Engineer: The target is a bacterial DUF2089 domain-containing protein: MYSVPARCPVCNGGLQIREVVCESCGTQLRGQFSASTCRYCGLDAEQRQFLEVFLRCRGVYNCVERELNISYPTVKARLESLLQALGLSAVGEEKAEEMDVQERRKAILDALERGDITAEEAAEELRRLQQEV

The starting minibinder is: NKYEKKIEDIYEDFLDFVEDIAKEALKLLKKGNKKREKAAKRLKKMKRDFKLLAEIQYEEAKKNAEKQLPFFEKLMEEMRERIERNFKRMKKAA

Folding the sequences together gives this model.
């Protein structure tokens, strides 16, 4: 049994699933289903192996080095590649929170440049922003 | 302590940078035209406002240097980048 391709082999377009069958009871479902765009389904075999080993090692780099017989820098590089392939940031919520703070700081400085607020008012807004962090 | 020293160093570097930009802007005005004069007024206002903001934030940052250092460093970096961009616009206005 072949896996469903991620994209059309002719035009590289998106695929839609029209029918599925339950392997347990034989129920057939026909409709317009999206092909599952599982972020893990786009990983190649090497990346899936790395993900499995990394999780089995509970994130312990020395364990990953032994299991895959690779160096520490290679473990770090493959982890970064895996995170990018999964659409994950290196520090997750910390990175997203930092980006929000950066955008709000820029807005305060924009207002100061426009003359909408004084330097003293900008300082107060920055103080409020810092307290939220 | 080392966090207070880092904050002081960052602040002094910013003030030195603003002074250097002011000297270079003055040289460009001596060669300048009306478009450059308008850009120079905008840059001068920005430098004044950013220096005052930097001073206020520097005094706040000294109160709790360890906690304040990352926020202060990013603020100074952003203000410096904005001044640089506006100085470059002034240079191109010739």
């Amino acid at each position: 049994m072949y896996s469903v391709p991620a994209r059309c082999p002719v035009c590289n377009g998106g695929l839609q699933i029209r029918e599925v069958v339950c392997e347990s009871c034989g129920t057939q479902l026909r409709g317009q289903f999206s092909a599952s765009t599982c972020r893990y389904c786009g990983l190649d075999a090497e990346q899936r192996q790395f993900l499995e080993v990394f999780l089995r090692c509970r994130g312990v780099y020395n364990c990953v080095e032994r299991e895959l017989n690779i160096s520490y820098p290679t473990v770090k590089a493959r982890l970064e590649s895996l995170l990018q392939a999964l659409g994950l940031s290196a520090v997750g919520e910390e990175k997203a929170e930092e980006m929000d703070v950066q955008e709000r700081r820029k807005a305060i400085l924009d207002a100061l440049e426009r003359g909408d607020i004084t330097a003293e008012e900008a300082a107060e807004e920055l103080r409020r922003l810092q307290q939220e962090v | 302590n080392k966090y207070e020293k880092k904050i002081e160093d960052i602040y002094e570097d910013f003030l030195d940078f603003v002074e250097d930009i002011a000297k270079e802007a003055l040289k460009l005005l001596k060669k300048g035209n009306k478009k450059r004069e308008k850009a120079a007024k905008r840059l001068k206002k920005m430098k004044r406002d950013f220096k005052l903001l930097a001073e206020i934030q520097y005094e706040e940052a000294k109160k709790n240097a360890e906690k304040q250092l990352p926020f202060f460093e990013k603020l100074m970096e952003e203000m410096r980048e904005r001044i640089e961009r506006n100085f470059k616009r002034m240079k191109k206005a010739a």

Analyst: All structures and binding outcomes here are computer predictions, not measurements.

Engineer: What does the first step, I56W/L75W/E78Q/M79V, do to the binder?

Analyst: It ranks far worse than the starting design, which remains our template. No reliable pose emerges. In the template, binder I56 lies against target E120 and A123, while binder L75, E78 and M79 gather around target L109. Two bulky tryptophans may not fit between these helices, though no replacement is tested alone.

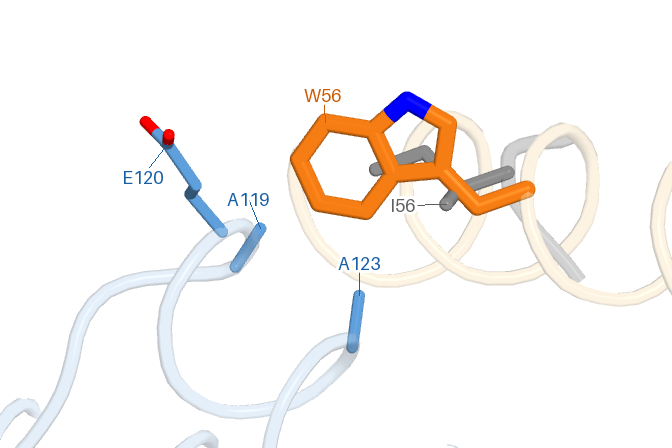
I56W beside target A119, E120 and A123, with the old side chain gray, the new one orange and target residues blue. Each close-up shows one of several predicted models, with close polar atoms joined by dashes; the description keeps to bonds found in a majority of the models.

Engineer: What about V18A/Q68G/R80E/R82A?

Analyst: Predicted affinity is about the same, so the template stays. Binder positions 18 and 80 make no lasting target contact. Q68G removes a hydrogen bond to target Q130, and R82A removes salt bridges to target D110 and E113. Those links appear dispensable here, perhaps offset by new packing against target R105 and L109.

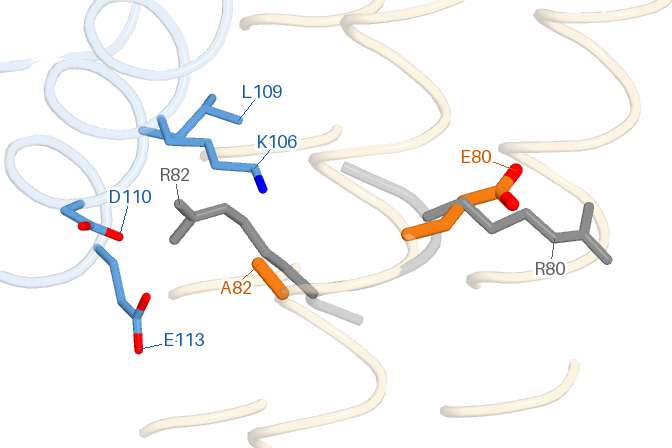
R82A and R80E with target K106, L109, D110 and E113.

Engineer: And L26E/N33G/M46L/M90I?

Analyst: The ranking hardly moves, and nothing is kept. Of these binder positions, only 46 steadily meets the target, and leucine rests on target E113 as methionine does.

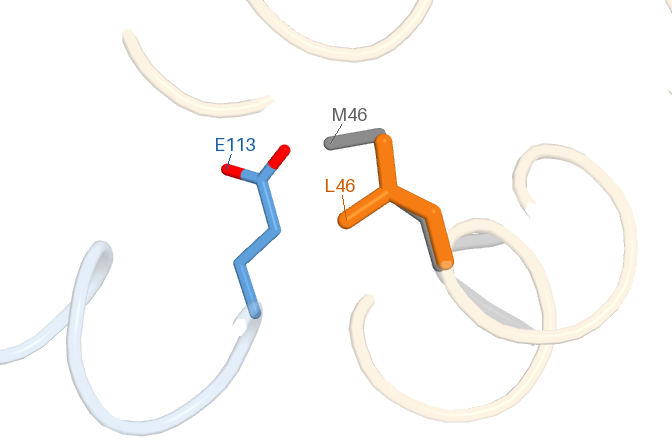
M46L next to target E113.

Engineer: How does K74D/L75Y/E78Q/R82L fare?

Analyst: Predicted affinity is much lower. Binder D74 and Q78 gain polar links to target Q102 and R105, but binder Y75 loses contact with target L109, and R82L removes the salt bridges. The new links may be unable to make up for disturbed hydrophobic packing.

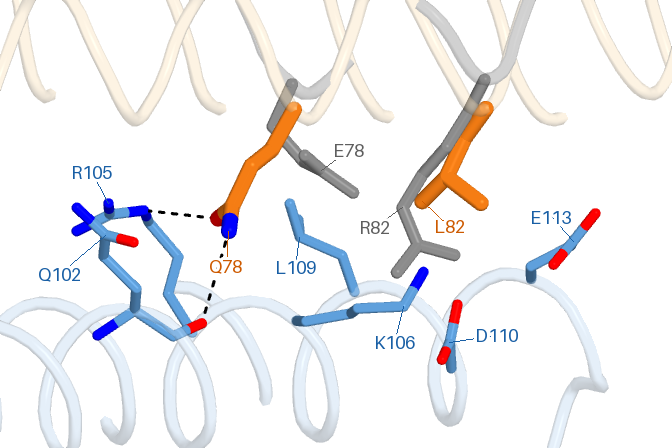
R82L and E78Q among target Q102, R105, K106, L109, D110 and E113.

Engineer: What comes of L52I/I56L/E78W/R82E?

Analyst: It ranks far worse, with no dependable pose. In the template, binder L52 and I56 cover target A119, E120 and A123, and both change shape here. R82E would also put an acid beside target D110 and E113, so repulsion may contribute.

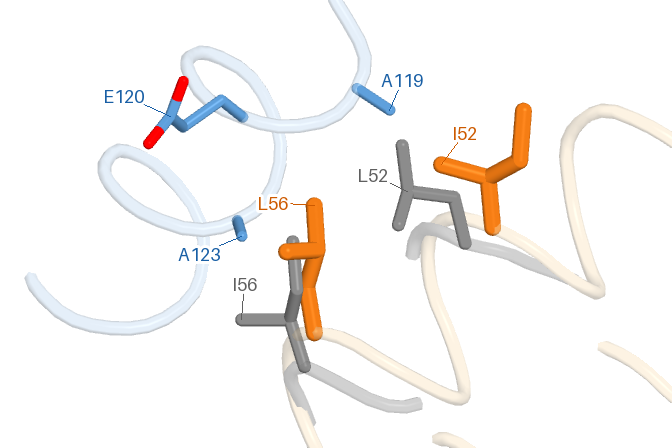
I56L and L52I near target A119, E120 and A123.

Engineer: Next is K45Y/L52A/L53I/R82H.

Analyst: That ranks worse. Binder H82 still hydrogen-bonds to target D110 and E113. However, binder A52 no longer reaches target A119, and binder I53 only grazes target A122, A123 and L126, where leucine sits snugly. Looser packing along the binder's second helix is a likely cause.

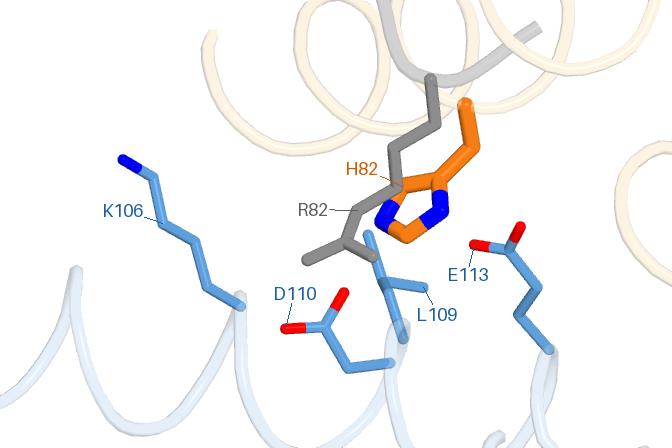
R82H with target K106, L109, D110 and E113.

Engineer: What happens with F50L/L53E/Q57R/E78Y?

Analyst: Predicted affinity is far lower, and the binder's placement is uncertain. L53E would push a charge into the nonpolar patch of target A122, A123 and L126. Burying an unpaired carboxylate is usually costly, though the other replacements may share the blame.

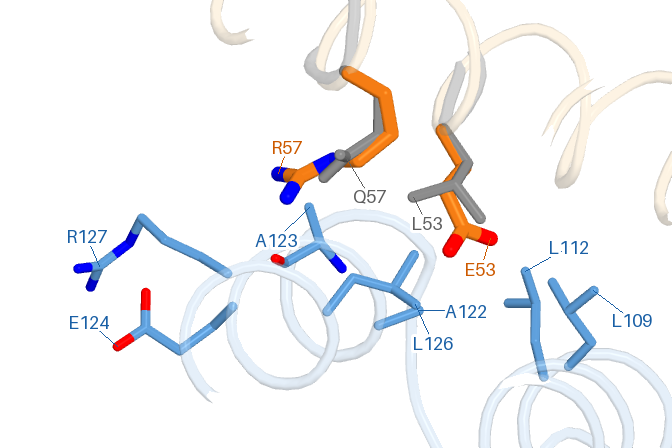
L53E and Q57R laid onto the template's pose, near target L112, A122, A123, L126 and R127.

Engineer: And with D49A/I56T/L75F/R82L?

Analyst: This step ranks much worse. The smaller binder T56 keeps target A123 but loses target E120. Binder F75, like the earlier tyrosine, loses target L109, suggesting that a flat ring fits this spot less well than leucine.

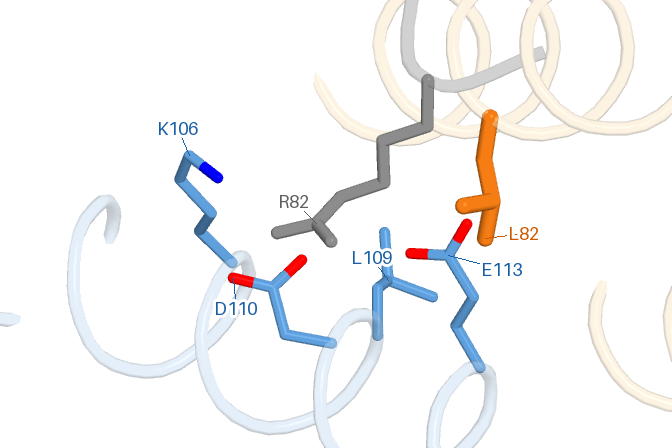
R82L alongside target K106, L109, D110 and E113.

Engineer: Where does D49E/Q68E/L75A/E78Y land?

Analyst: Far below the template in predicted affinity. Binder E49 and E68 preserve the contacts with target L112 and Q130. Binder A75, though, only brushes target R105 and L109 and loses target L126. Alanine probably leaves a gap that leucine fills.

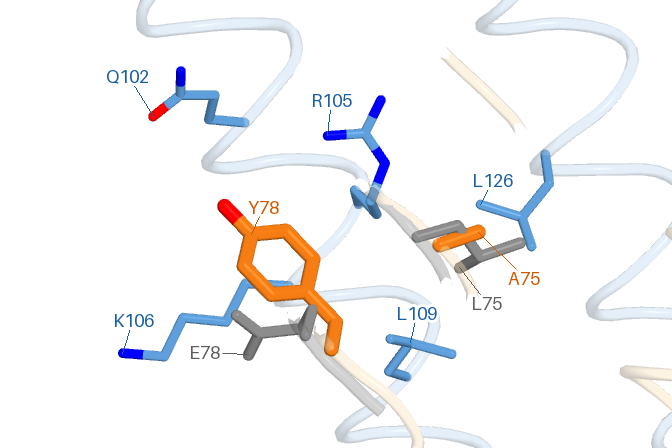
E78Y and L75A with target Q102, R105, K106, L109 and L126.

Engineer: How about F50H/F71L/L75A/E78P?

Analyst: It ranks far worse and yields no trustworthy pose. The replacements shrink binder side chains that cover the target's leucines L109, L112, L126 and L129. Proline, lacking a backbone amide hydrogen, may also disrupt the binder's third helix.

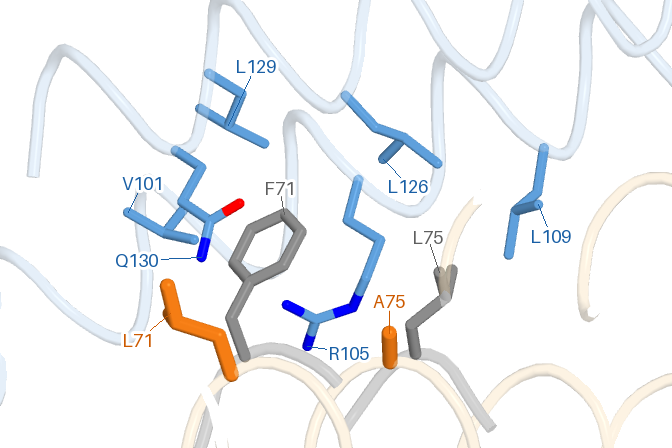
F71L and L75A laid onto the template's pose, near target R105, L109, L126, L129 and Q130.

Engineer: What does M46Y/Q57L/L75F/R82F give?

Analyst: Much lower predicted affinity. Without a settled pose, there are no new contacts to explain it. Aromatic rings replace flexible binder side chains facing target L109 and E113, so poor fit is one possibility.

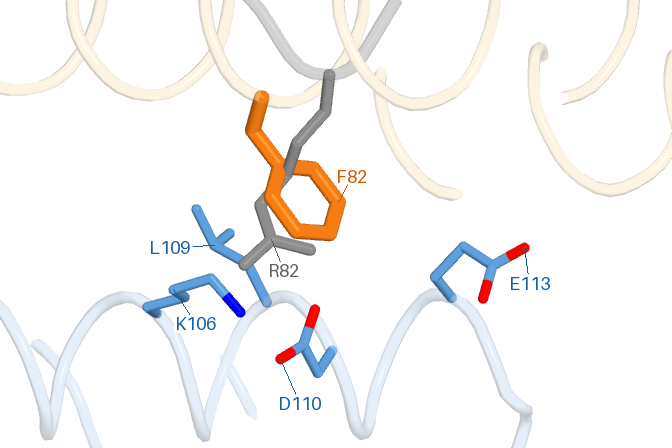
R82F near target K106, L109, D110 and E113.

Engineer: And L75M/M79F/N86D?

Analyst: The design ranks worse. Binder F79 still meets target L109, but binder M75 does not, and binder I56 and Q57 lose their packing on target E120 and L126 respectively. Even swaps between hydrophobic residues seem able to unsettle the neighbouring helix.

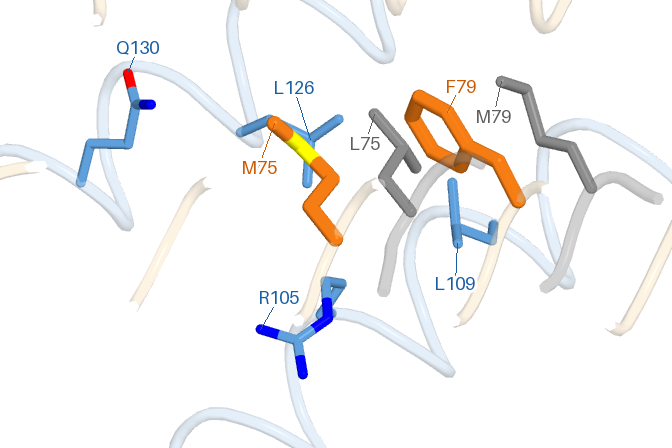
L75M and M79F with target R105, L109, L126 and Q130.

Engineer: What is the effect of F50Y/Q68L/F71Q?

Analyst: Predicted affinity is essentially unchanged, and the template stands. Binder Y50 keeps target L112 and hydrogen-bonds to target E113, while binder L68 leans on target Q130. Binder Q71 trades packing on target L126, L129 and Q130 for a hydrogen bond to target R105. The gains and losses may cancel.

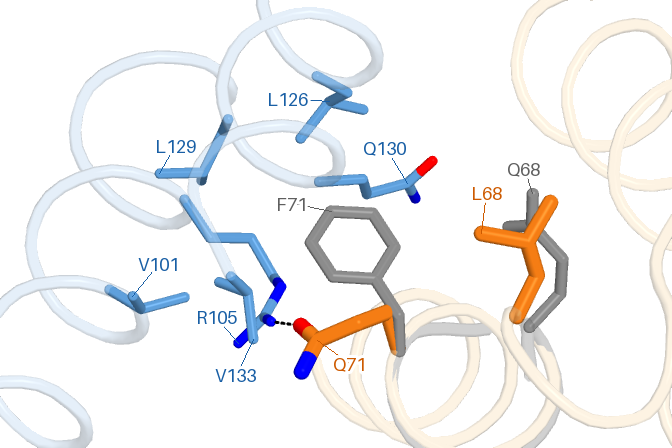
F71Q and Q68L among target R105, L126, L129 and Q130.

Engineer: How does F50W/I56L/E78K/M79Q compare?

Analyst: It ranks much worse. Binder L56 retains isoleucine's partners, but binder W50 loses target L112 and E113, and binder Q79 scarcely reaches target L109. E78K also brings a positive charge toward target R105 and K106. Lost packing and repulsion could both matter.

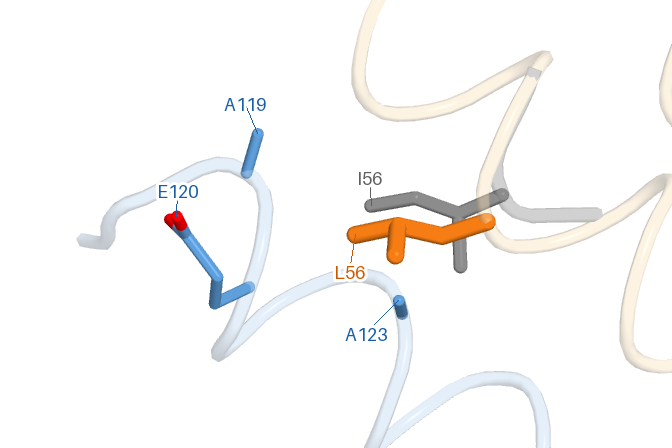
I56L beside target A119, E120 and A123.

Engineer: What about M46K/L53Y/Q57M?

Analyst: Predicted affinity is far lower, with no convincing pose. In the template, binder L53 sits against the small target residues A122 and A123, where a long, polar-tipped tyrosine may not fit. That is an inference, since the replacements come together.

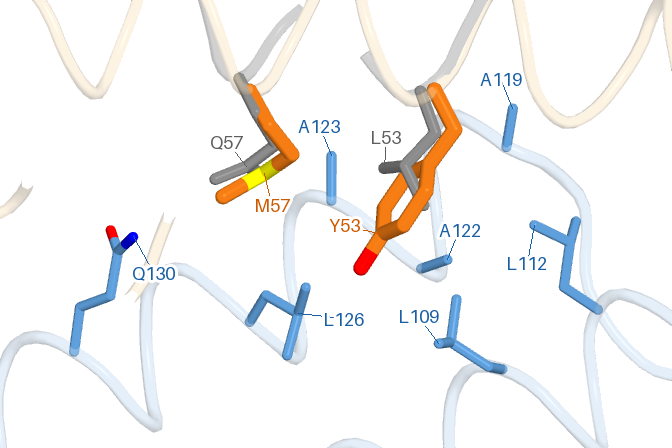
L53Y and Q57M near target L112, A119, A122, A123 and L126.

Engineer: And E60D/Q68S/K74D/E78D?

Analyst: This ranks better and becomes the template, with all four replacements kept. Binder position 60, previously without a steady partner, now forms a salt bridge with target R127. Binder D78 pairs with target R105 and K106 while still touching target L109. Binder S68 keeps the hydrogen bond to target Q130, and binder D74 only skims target R105. The new charge pairs plausibly explain the gain, with the shorter aspartates placing their carboxylates better than glutamates.

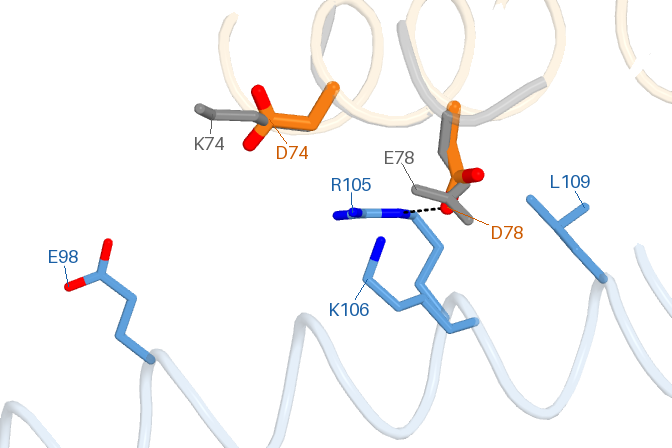
E78D and K74D with target E98, R105, K106 and L109.

Engineer: What does A22G/M46V/Q57M do on that template?

Analyst: Predicted affinity is higher, and all three replacements pass into the template. Binder M57 gives up glutamine's hydrogen bond to the target A123 backbone and lies against target A123 and L126, which may suit that nonpolar patch. Binder G22 has no stable contact, and binder V46 hardly meets target E113. Elsewhere, binder L53 gains target L112, and binder N86 hydrogen-bonds to target E113, so the credit cannot go to one replacement.

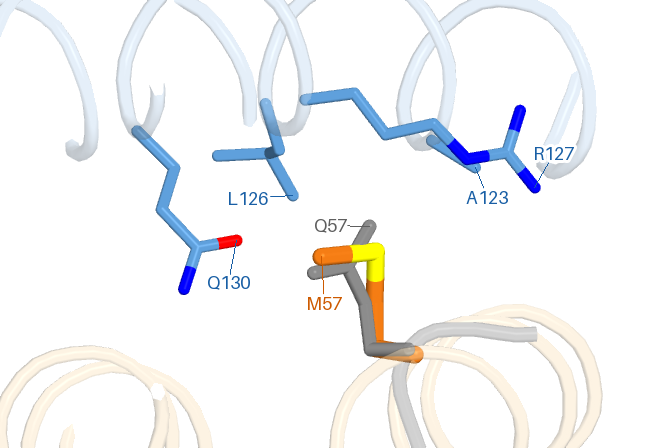
Q57M beside target A123, L126, R127 and Q130.

Engineer: How does I56T/F71L/D74S fare?

Analyst: It ranks worse and is not kept. Binder S74 gains a hydrogen bond to target R105, but binder D78 loses its salt bridge to that residue. Binder T56 lets go of target E120, and binder L71 of target L126 and L129. Reduced packing and the lost charge pair probably outweigh the new bond.

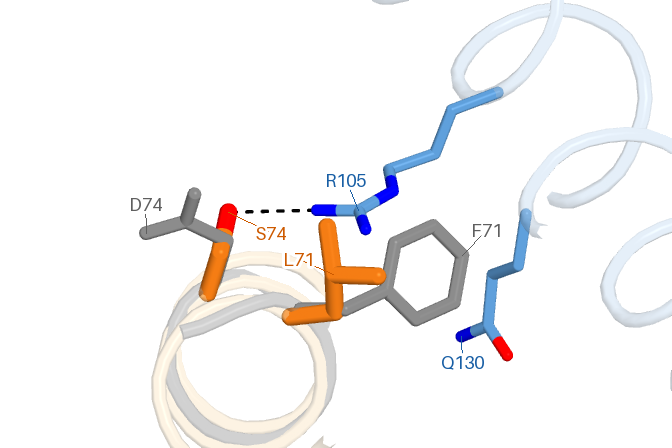
F71L and D74S with target R105 and Q130, the old binder laid onto the new pose.

Engineer: Which design is best overall?

Analyst: The one carrying E60D/Q68S/K74D/E78D and A22G/M46V/Q57M, which ranks better than the start: NKYEKKIEDIYEDFLDFVEDIGKEALKLLKKGNKKREKAAKRLKKVKRDFKLLAEIMYEDAKKNAEKSLPFFEDLMEDMRERIERNFKRMKKAA

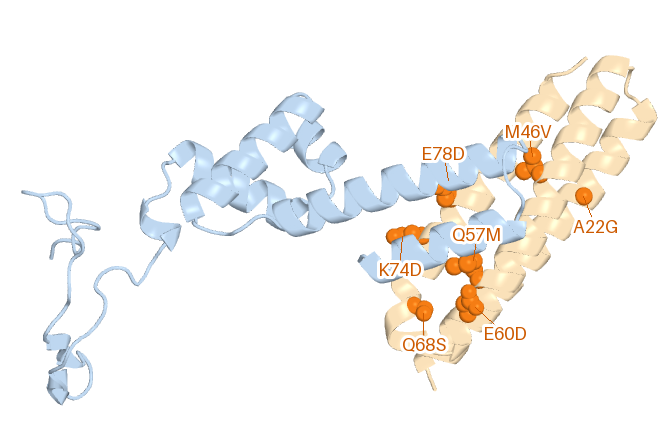
The whole final complex, with the target pale blue, the binder pale orange and side chains that differ from the start as orange spheres.

Engineer: So what does this target want from a binder?

Analyst: The predictions favor a closely fitted aliphatic core on two helices. Binder L52, L53, I56 and M57 cover the target surface around A119, A123 and L126, while binder L75 and M79 meet target L109. Every step that changes binder 52, 53, 56, 75 or 79 ranks worse, although always alongside other replacements.

Around that core, they favor short acids at binder 60 and 78, facing target R127, R105 and K106. Binder R82, R85 and N86 offer basic or polar partners to the target's acidic D110 and E113 patch, though one design loses R82 without a net cost. Binder F50 and F71 add aromatic packing, with tyrosine and glutamine respectively tolerated in one combination, and binder 68 accepts varied side chains.

The predictions argue against rings or alanine at binder 75, charge or bulk at 53, and like charges facing each other across the interface. Extra hydrogen bonds at the rim are not expected to rescue a poorly packed core.